User: The target is an MGMT family protein from Thermoprotei: MARRSIGAEAIEEAVYILLMLIPLGRVTTYSSLARTLGISPRTVGRILSRNRNIVVIPCHRVVMRDGRIGGYTPGGVGIKKRLLELEGVRFRGDRVDPGCVIDIAEMLGVGRRSRAPNI
The starting nanobody, numbered sequentially along its chain, is: QVQLVESGGGLVQAGGSLRLSCAASGFTLRRSIAHWYRQAPGKEREWVAAIIVPVGTTHYADSVKGRFTISRDNAKNTVYLQMNSLKPEDTAVYYCNVKPLGRTGTTYDYWGQGTQVTVSS

Co-folded model of the target and the binder:
């Protein structure tokens, strides 16, 4: 197997770490991850498709911008929807309820104002 | 013992430059997101810039784009804010904030003590 560049490995690690921060009952989007990391949504999708550790790294919590759930390995779209429902994600038809969608940059505090320091 | 210590603040004339440092101890910045915030007297604390340390991707508030640069030096476990073309409205206490990125969803916000930046006309 060809060794990826150091930059590519850092990006993959960052994607996986960010996925592990997504709370139960919430999802994010390919575009939110991409915007946060300064990469394309297609690159995010490619990294997620290579995930070998689906028990620890919850790639099923990434959906399309319009709320469609997209592909999932293993088991396809039906299993992904069922997993999300068991986690408490709500759906409007075939799309995730927008109230369950988080923006990664916002979750990380990018652009967020703070009223008081932590002490 | 986790600590963040800011330094590099001071008094500078409008148009001048300062470089702030935020030195971390007790953990490694490599897997973190770091922020600079600032708070002027009588105002809410305002977000200034962020860096996603492992990849180096940066984000800036509109008020500082093109003038400020956030960066990191992993070997020194330090985040920097280079502030150029300073304006009186940049006068504030500047705070470093670091959120280490855990594998299992653990997030801790660490804050420094702050460093004063005063920009005179």
């Amino acid at each position: 197997m060809a060794r990826r560049s150091i930059g590519a490995e850092a990006i993959e690690e960052a994607v996986y770490i960010l996925l592990m921060l997504i709370p139960l009952g919430r999802v994010t989007t390919y575009s939110s991850l991409a915007r946060t990391l300064g990469i394309s949504p297609r690159t995010v999708g490619r990294i997620l498709s290579r995930n070998r550790n689906i028990v620890v790294i919850p790639c099923h919590r990434v959906v399309m911008r319009d709320g469609r759930i997209g592909g999932y390995t293993p088991g396809g779209v039906g299993i992904k929807k069922r997993l999300l429902e068991l986690e408490g994600v709500r759906f409007r038809g075939d799309r995730v309820d927008p109230g369950c969608v988080i923006d990664i940059a916002e979750m990380l505090g990018v652009g967020r104002r703070s009223r008081a320091p932590n002490i | 013992q986790v600590q963040l210590v800011e330094s590099g603040g001071g008094l500078v004339q409008a148009g001048g430059s300062l470089r702030l440092s935020c030195a971390a101890s007790g953990f490694t910045l490599r897997r973190s997101i770091a922020h600079w915030y600032r708070q002027a007297p009588g105002k809410e604390r305002e977000w200034v810039a962020a860096i996603i340390v492992p990849v180096g991707t940066t984000h800036y508030a509109d008020s500082v784009k093109g003038r400020f640069t956030i960066s990191r030096d992993n070997a020194k476990n330090t985040v920097y804010l280079q502030m150029n073309s300073l304006k009186p409205e940049d006068t504030a206490v500047y705070y470093c904030n670091v959120k280490p990125l855990g594998r299992t969803g653990t997030t801790y916000d660490y804050w420094g003590q702050g460093t004063q930046v005063t920009v005179s006309s």
Where do they meet?

Expert: Every structure and binding outcome here is computed, not measured. The nanobody covers the target's helical residues A10, I11, E13, I17, T36, L37 and L108, while its framework lies along the target loop from G109 to R115.

User: What does R103→Y do in the nanobody's CDR3?

Expert: R103 has no stable contact with the target. The substitution is predicted to be tolerated, with no clear gain, so the parent, meaning the best design so far, stays. Tyrosine only grazes target L21, probably too little to matter, and binder Y37 loses its hydrogen bond to the backbone of target G109.

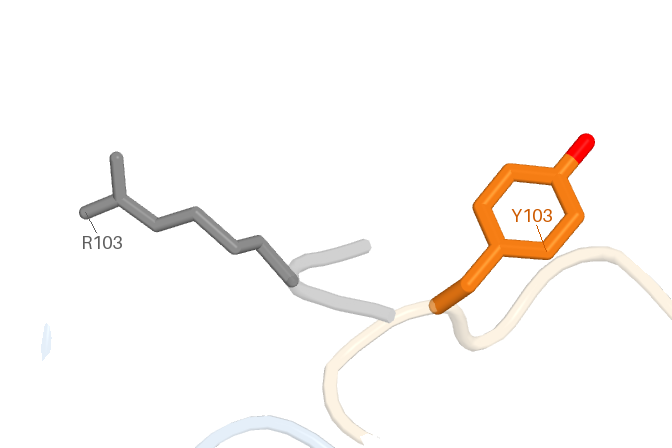
R103→Y, old binder overlaid on the new pose, with the old side chain gray and the new orange; target residues, blue elsewhere, are too distant to draw. These views use one predicted model apiece and draw its polar contacts as dashes; some don't hold up in repeat predictions, and the text doesn't count them.

User: And R103→D?

Expert: This reverses the charge of the same unengaged arginine. The predicted effect is neutral, and the parent stays. Aspartate finds no partner either, suggesting that charge matters little here.

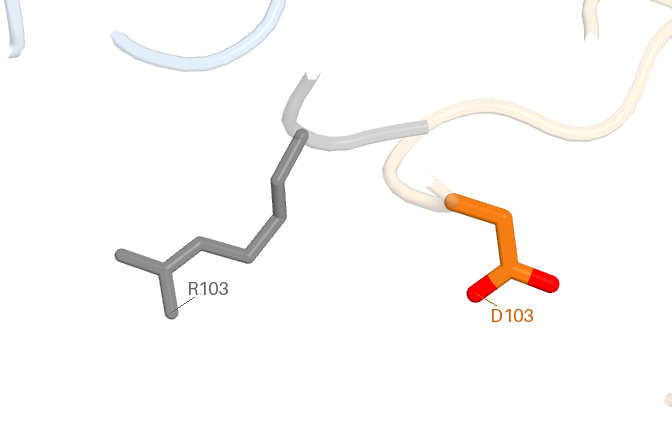
R103→D, old binder overlaid on the new pose, with no target residue near enough to draw.

User: What about I52→V in CDR2?

Expert: I52 rests against target T36 and L37. The mutant is predicted to bind more weakly and is dropped. Valine, one carbon shorter, hardly reaches them, which probably loosens the packing. Binder Y37 and E44 also lose contacts with target G109 and R115, respectively.

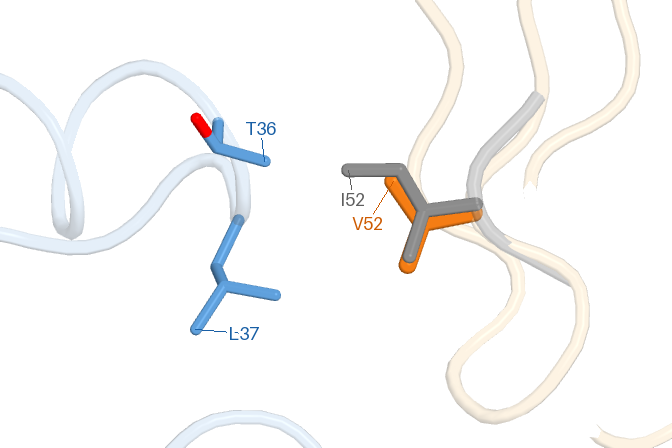
I52→V beside target T36 and L37.

User: Suppose I33→M comes with I52→R?

Expert: I33, in CDR1, lies against target L108, and I52 against target T36 and L37. The predicted loss is large, and the pair is discarded. No reliable pose emerges. A long, charged arginine may suit this largely nonpolar patch poorly, but the two effects cannot be separated.

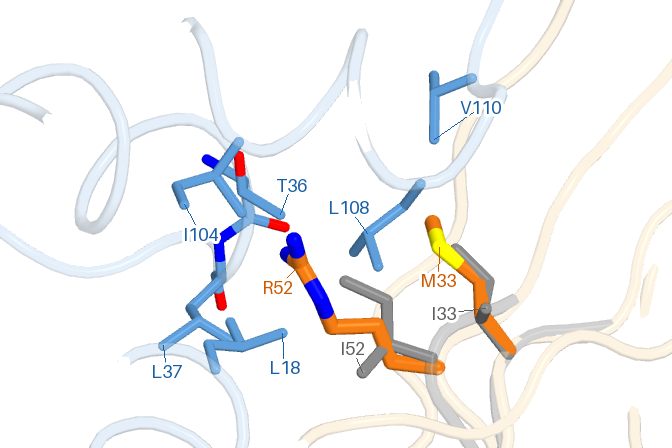
I33→M and I52→R overlaid on the parent's pose, near target L18, T36, L37 and L108.

User: How about I33→Y with V55→I?

Expert: I33 contacts target L108, while V55 in CDR2 contacts target A10 and I11. The calculation strongly disfavors this mutant, so the parent stays. The complex cannot be modelled with confidence. Both side chains grow, so crowding at either site is plausible.

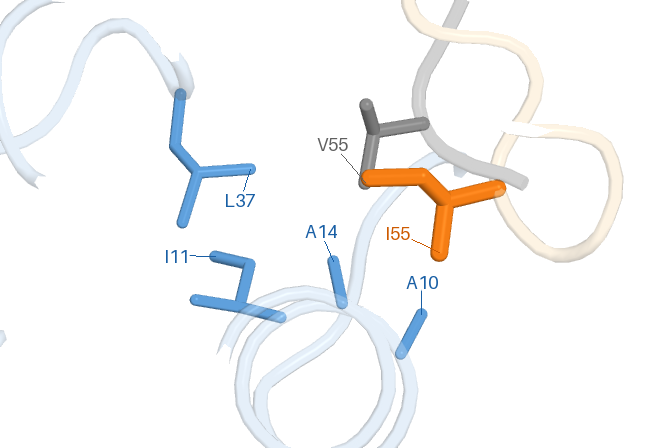
V55→I beside target A10, I11, A14 and L37.

User: What happens with G56→A and G102→L?

Expert: G56 in CDR2 has no lasting contact, and G102 in CDR3 just brushes target I17 and L21. The mutant is predicted to bind more tightly and becomes the parent. L102 settles against target I17, while A56 remains unengaged. Binder W111 gains contact with target S114, though binder Y37 loses its bond to target G109. Leucine may bury more nonpolar surface, and replacing glycines may steady the loops, but neither substitution is tested alone.

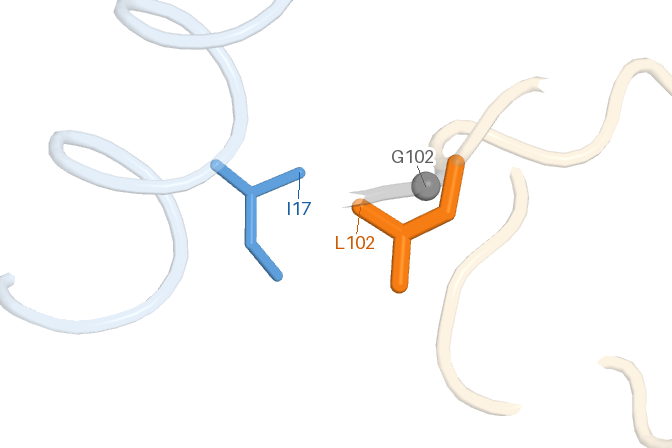
G102→L beside target I17.

User: And I52→A?

Expert: This shortens the side chain lying on target T36 and L37. It is predicted to be severely damaging and is not kept. There is no trustworthy pose, but alanine costs more than valine did, suggesting that isoleucine's bulk is needed to fill this spot.

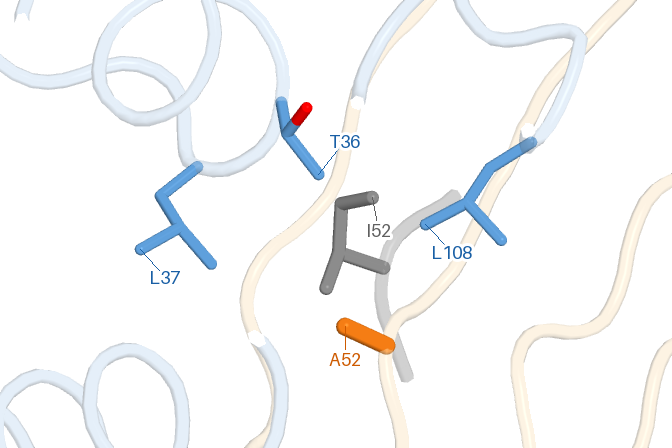
I52→A beside target T36, L37 and L108.

User: What does Y108→P do in the binder's CDR3?

Expert: This tyrosine makes no persistent target contact. The predicted effect is positive, and the mutant becomes the parent. Proline makes none either, and binder E44 loses its salt bridge to target R115, so contacts do not explain the gain. Proline might restrain the loop in a useful shape.

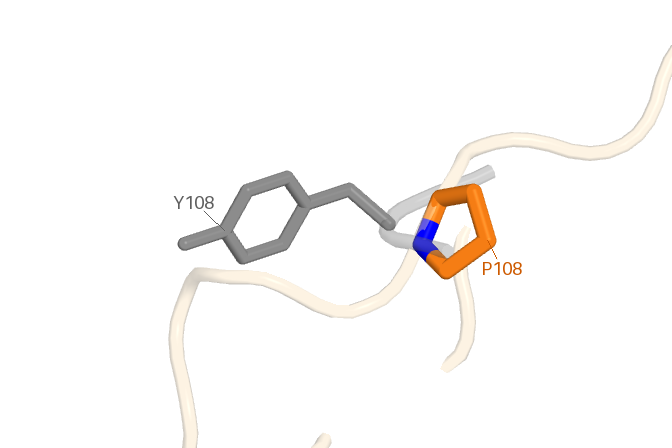
Y108→P, with no target residue close enough to show.

User: What about R31→S together with T57→S?

Expert: R31 in CDR1 forms a salt bridge with target E13 and leans on target I17. T57 in CDR2 touches target L37 and hydrogen-bonds to its backbone. The mutant is predicted to bind far more weakly and is dropped. S31 disengages, and binder R30 loses its own salt bridge to target E13. S57 still touches target L37, but bonds to the backbone of target T36 instead. Lost charge pairing and the shifted bond could both contribute.

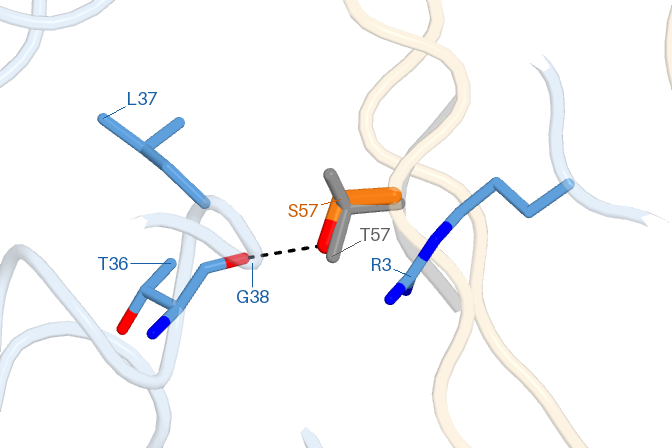
T57→S beside target R3, T36, L37 and G38.

User: And R30→K with I33→K?

Expert: In the parent, R30 pairs with target E13, and I33 sits on target L108. The result is a large predicted loss, so neither is kept. No dependable pose is found. K30 preserves the charge, whereas K33 puts one beside a leucine, making it the likelier, though unproven, cause.

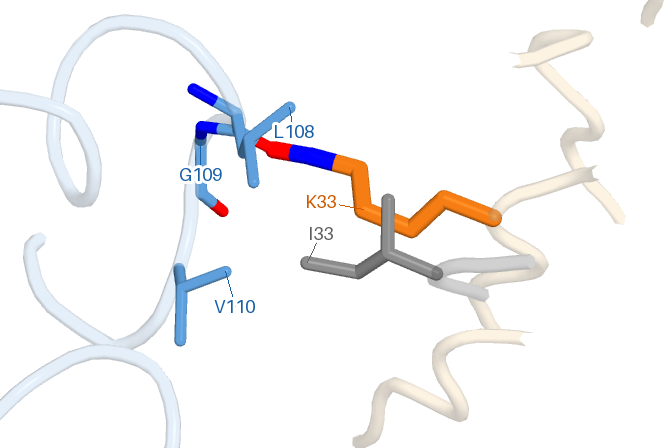
I33→K beside target L108, G109 and V110.

User: How does R103→K fare?

Expert: R103 now skims target M20 and L21. Predicted binding is essentially unchanged, and the parent stays. Lysine lies against target M20, apparently adding little at this permissive position.

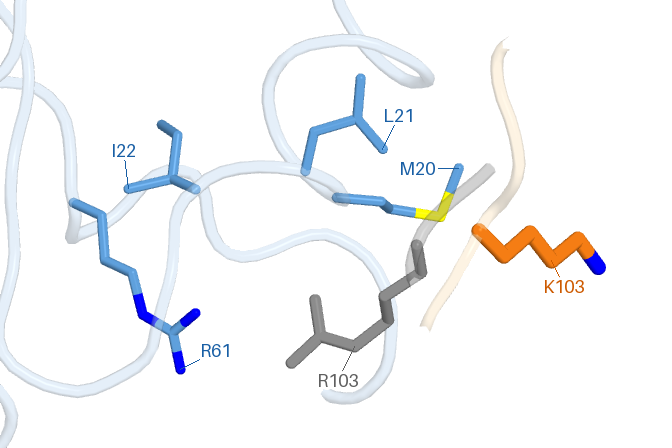
R103→K beside target M20, L21, I22 and R61.

User: What if I33→Y is paired with A50→R?

Expert: I33 meets target L108, and A50 in CDR2 lightly touches target V110. The pair is predicted to be highly damaging and is set aside. The binder's placement becomes uncertain. Either bulky replacement might obstruct the target's approach around L108 and V110.

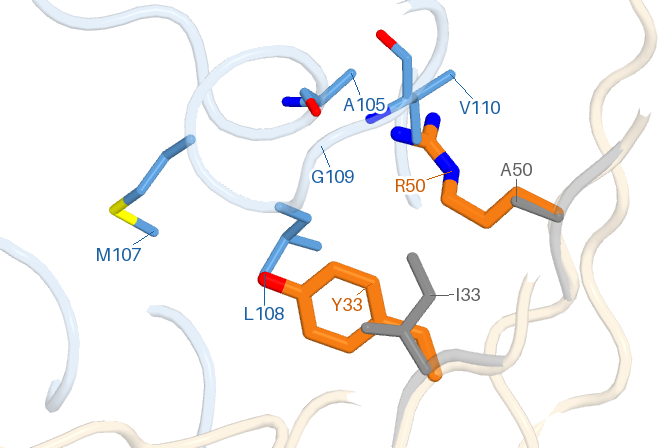
I33→Y and A50→R overlaid on the parent's pose, near target M107, L108, G109 and V110.

User: And R31→N with T57→V?

Expert: R31 engages target E13 and I17, and T57 bonds to the backbone of target L37. The predicted effect is negative, so the parent stays. N31 only grazes target I17, and the salt bridges from binder positions 30 and 31 disappear. V57 still touches target L37 but has no hydroxyl for the hydrogen bond. Binder E44, V55 and L102 pick up contacts with target R115, A14 and I17, respectively, which apparently do not offset the polar losses.

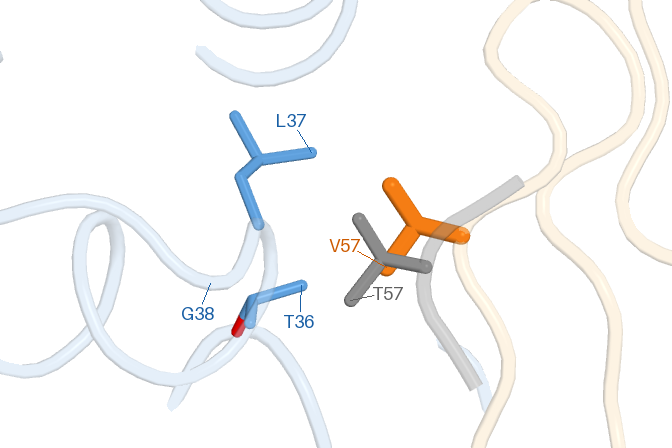
T57→V beside target T36, L37 and G38.

User: What about R31→Y with A50→L?

Expert: R31 contacts target E13 and I17, while A50 just reaches target V110. This mutant is strongly disfavored by the calculation and is dropped. It yields no convincing pose. Tyrosine cannot form the salt bridge and leucine may crowd the target loop, so either could be responsible.

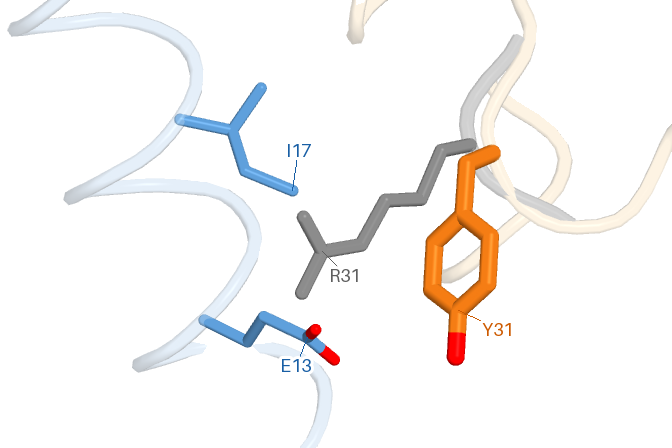
R31→Y overlaid on the parent's pose, near target E13 and I17.

User: What does V55→A do?

Expert: V55 presses against target A10 and I11. The substitution is predicted to be advantageous and is carried forward. Alanine lightly touches target A10, I11, A14 and L37, and binder P54 now rests on target I17, although binder R30 loses its salt bridge to target E13. A smaller side chain may let CDR2 settle better against the helix.

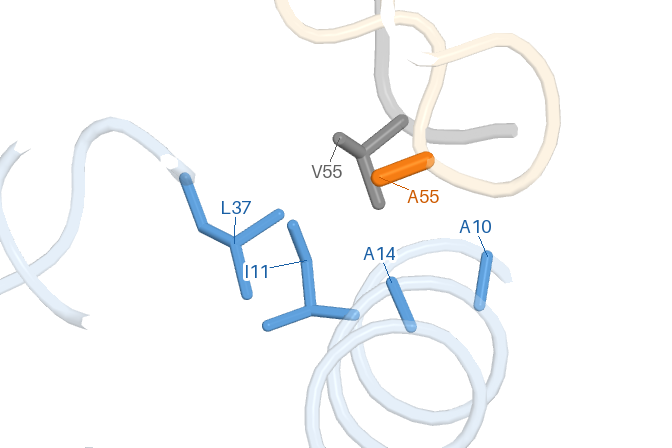
V55→A beside target A10, I11, A14 and L37.

User: And H59→Y?

Expert: H59 in CDR2 touches target T36 and V110 and hydrogen-bonds to the T36 backbone. The mutant is predicted to bind much more weakly, and the parent stays. Tyrosine keeps the bond and the V110 contact, but both it and binder I52 lose their packing against target T36. Binder E44 and W111 lose contacts with target R113 and S114, while binder R30 regains target E13. The larger ring may nudge the interface out of place.

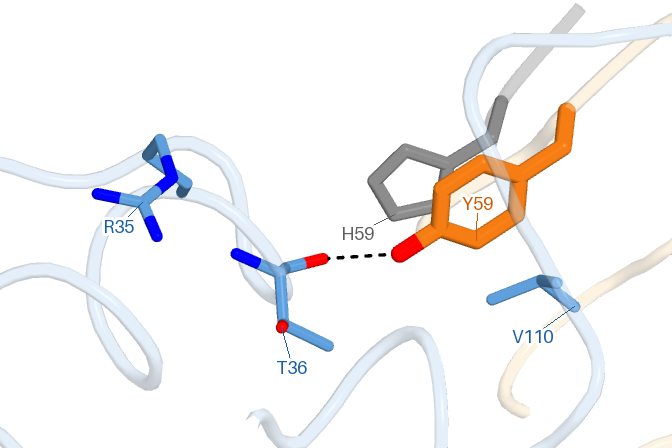
H59→Y beside target R35, T36 and V110.

User: Which design is best overall?

Expert: The one carrying V55→A, G56→A, G102→L and Y108→P, predicted to bind far more tightly than the start, with a confidently modelled interface: QVQLVESGGGLVQAGGSLRLSCAASGFTLRRSIAHWYRQAPGKEREWVAAIIVPAATTHYADSVKGRFTISRDNAKNTVYLQMNSLKPEDTAVYYCNVKPLLRTGTTPDYWGQGTQVTVSS

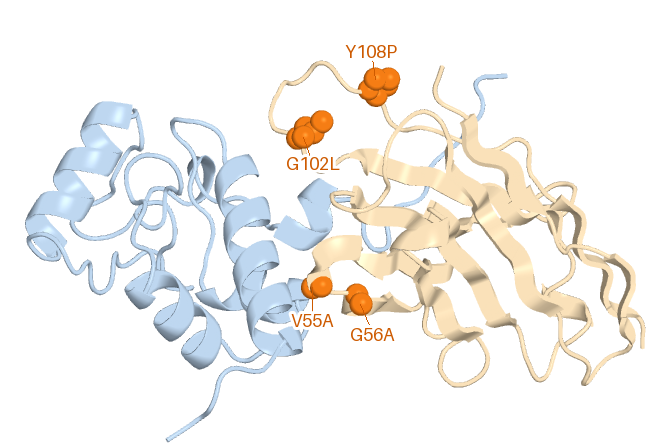
The final complex, target pale blue and binder pale orange, with side chains that differ from the start as orange spheres.

User: What does this target want from a binder?

Expert: The predictions favor a closely fitted, largely nonpolar core, with binder I33 on target L108 and binder I52 on target T36 and L37. Around it, the binder's polar H35, T57 and H59 bond to the target backbone at L108, L37 and T36. Binder R31, P54 and L101 cover target I17, while framework Y37, E44, R45, W47 and W111 hold the target loop from V110 to A116.

In the binder, the calculations prefer a small alanine at 55, proline at 108, and A56 together with L102, while position 103 accepts varied side chains. They disfavor shrinking I52 or replacing H59 with tyrosine. Mutants that replace R31 or T57, put bulk or charge at 33, or enlarge A50 are also disfavored, though that evidence comes only from paired substitutions, and the best design lacks the salt bridges to target E13.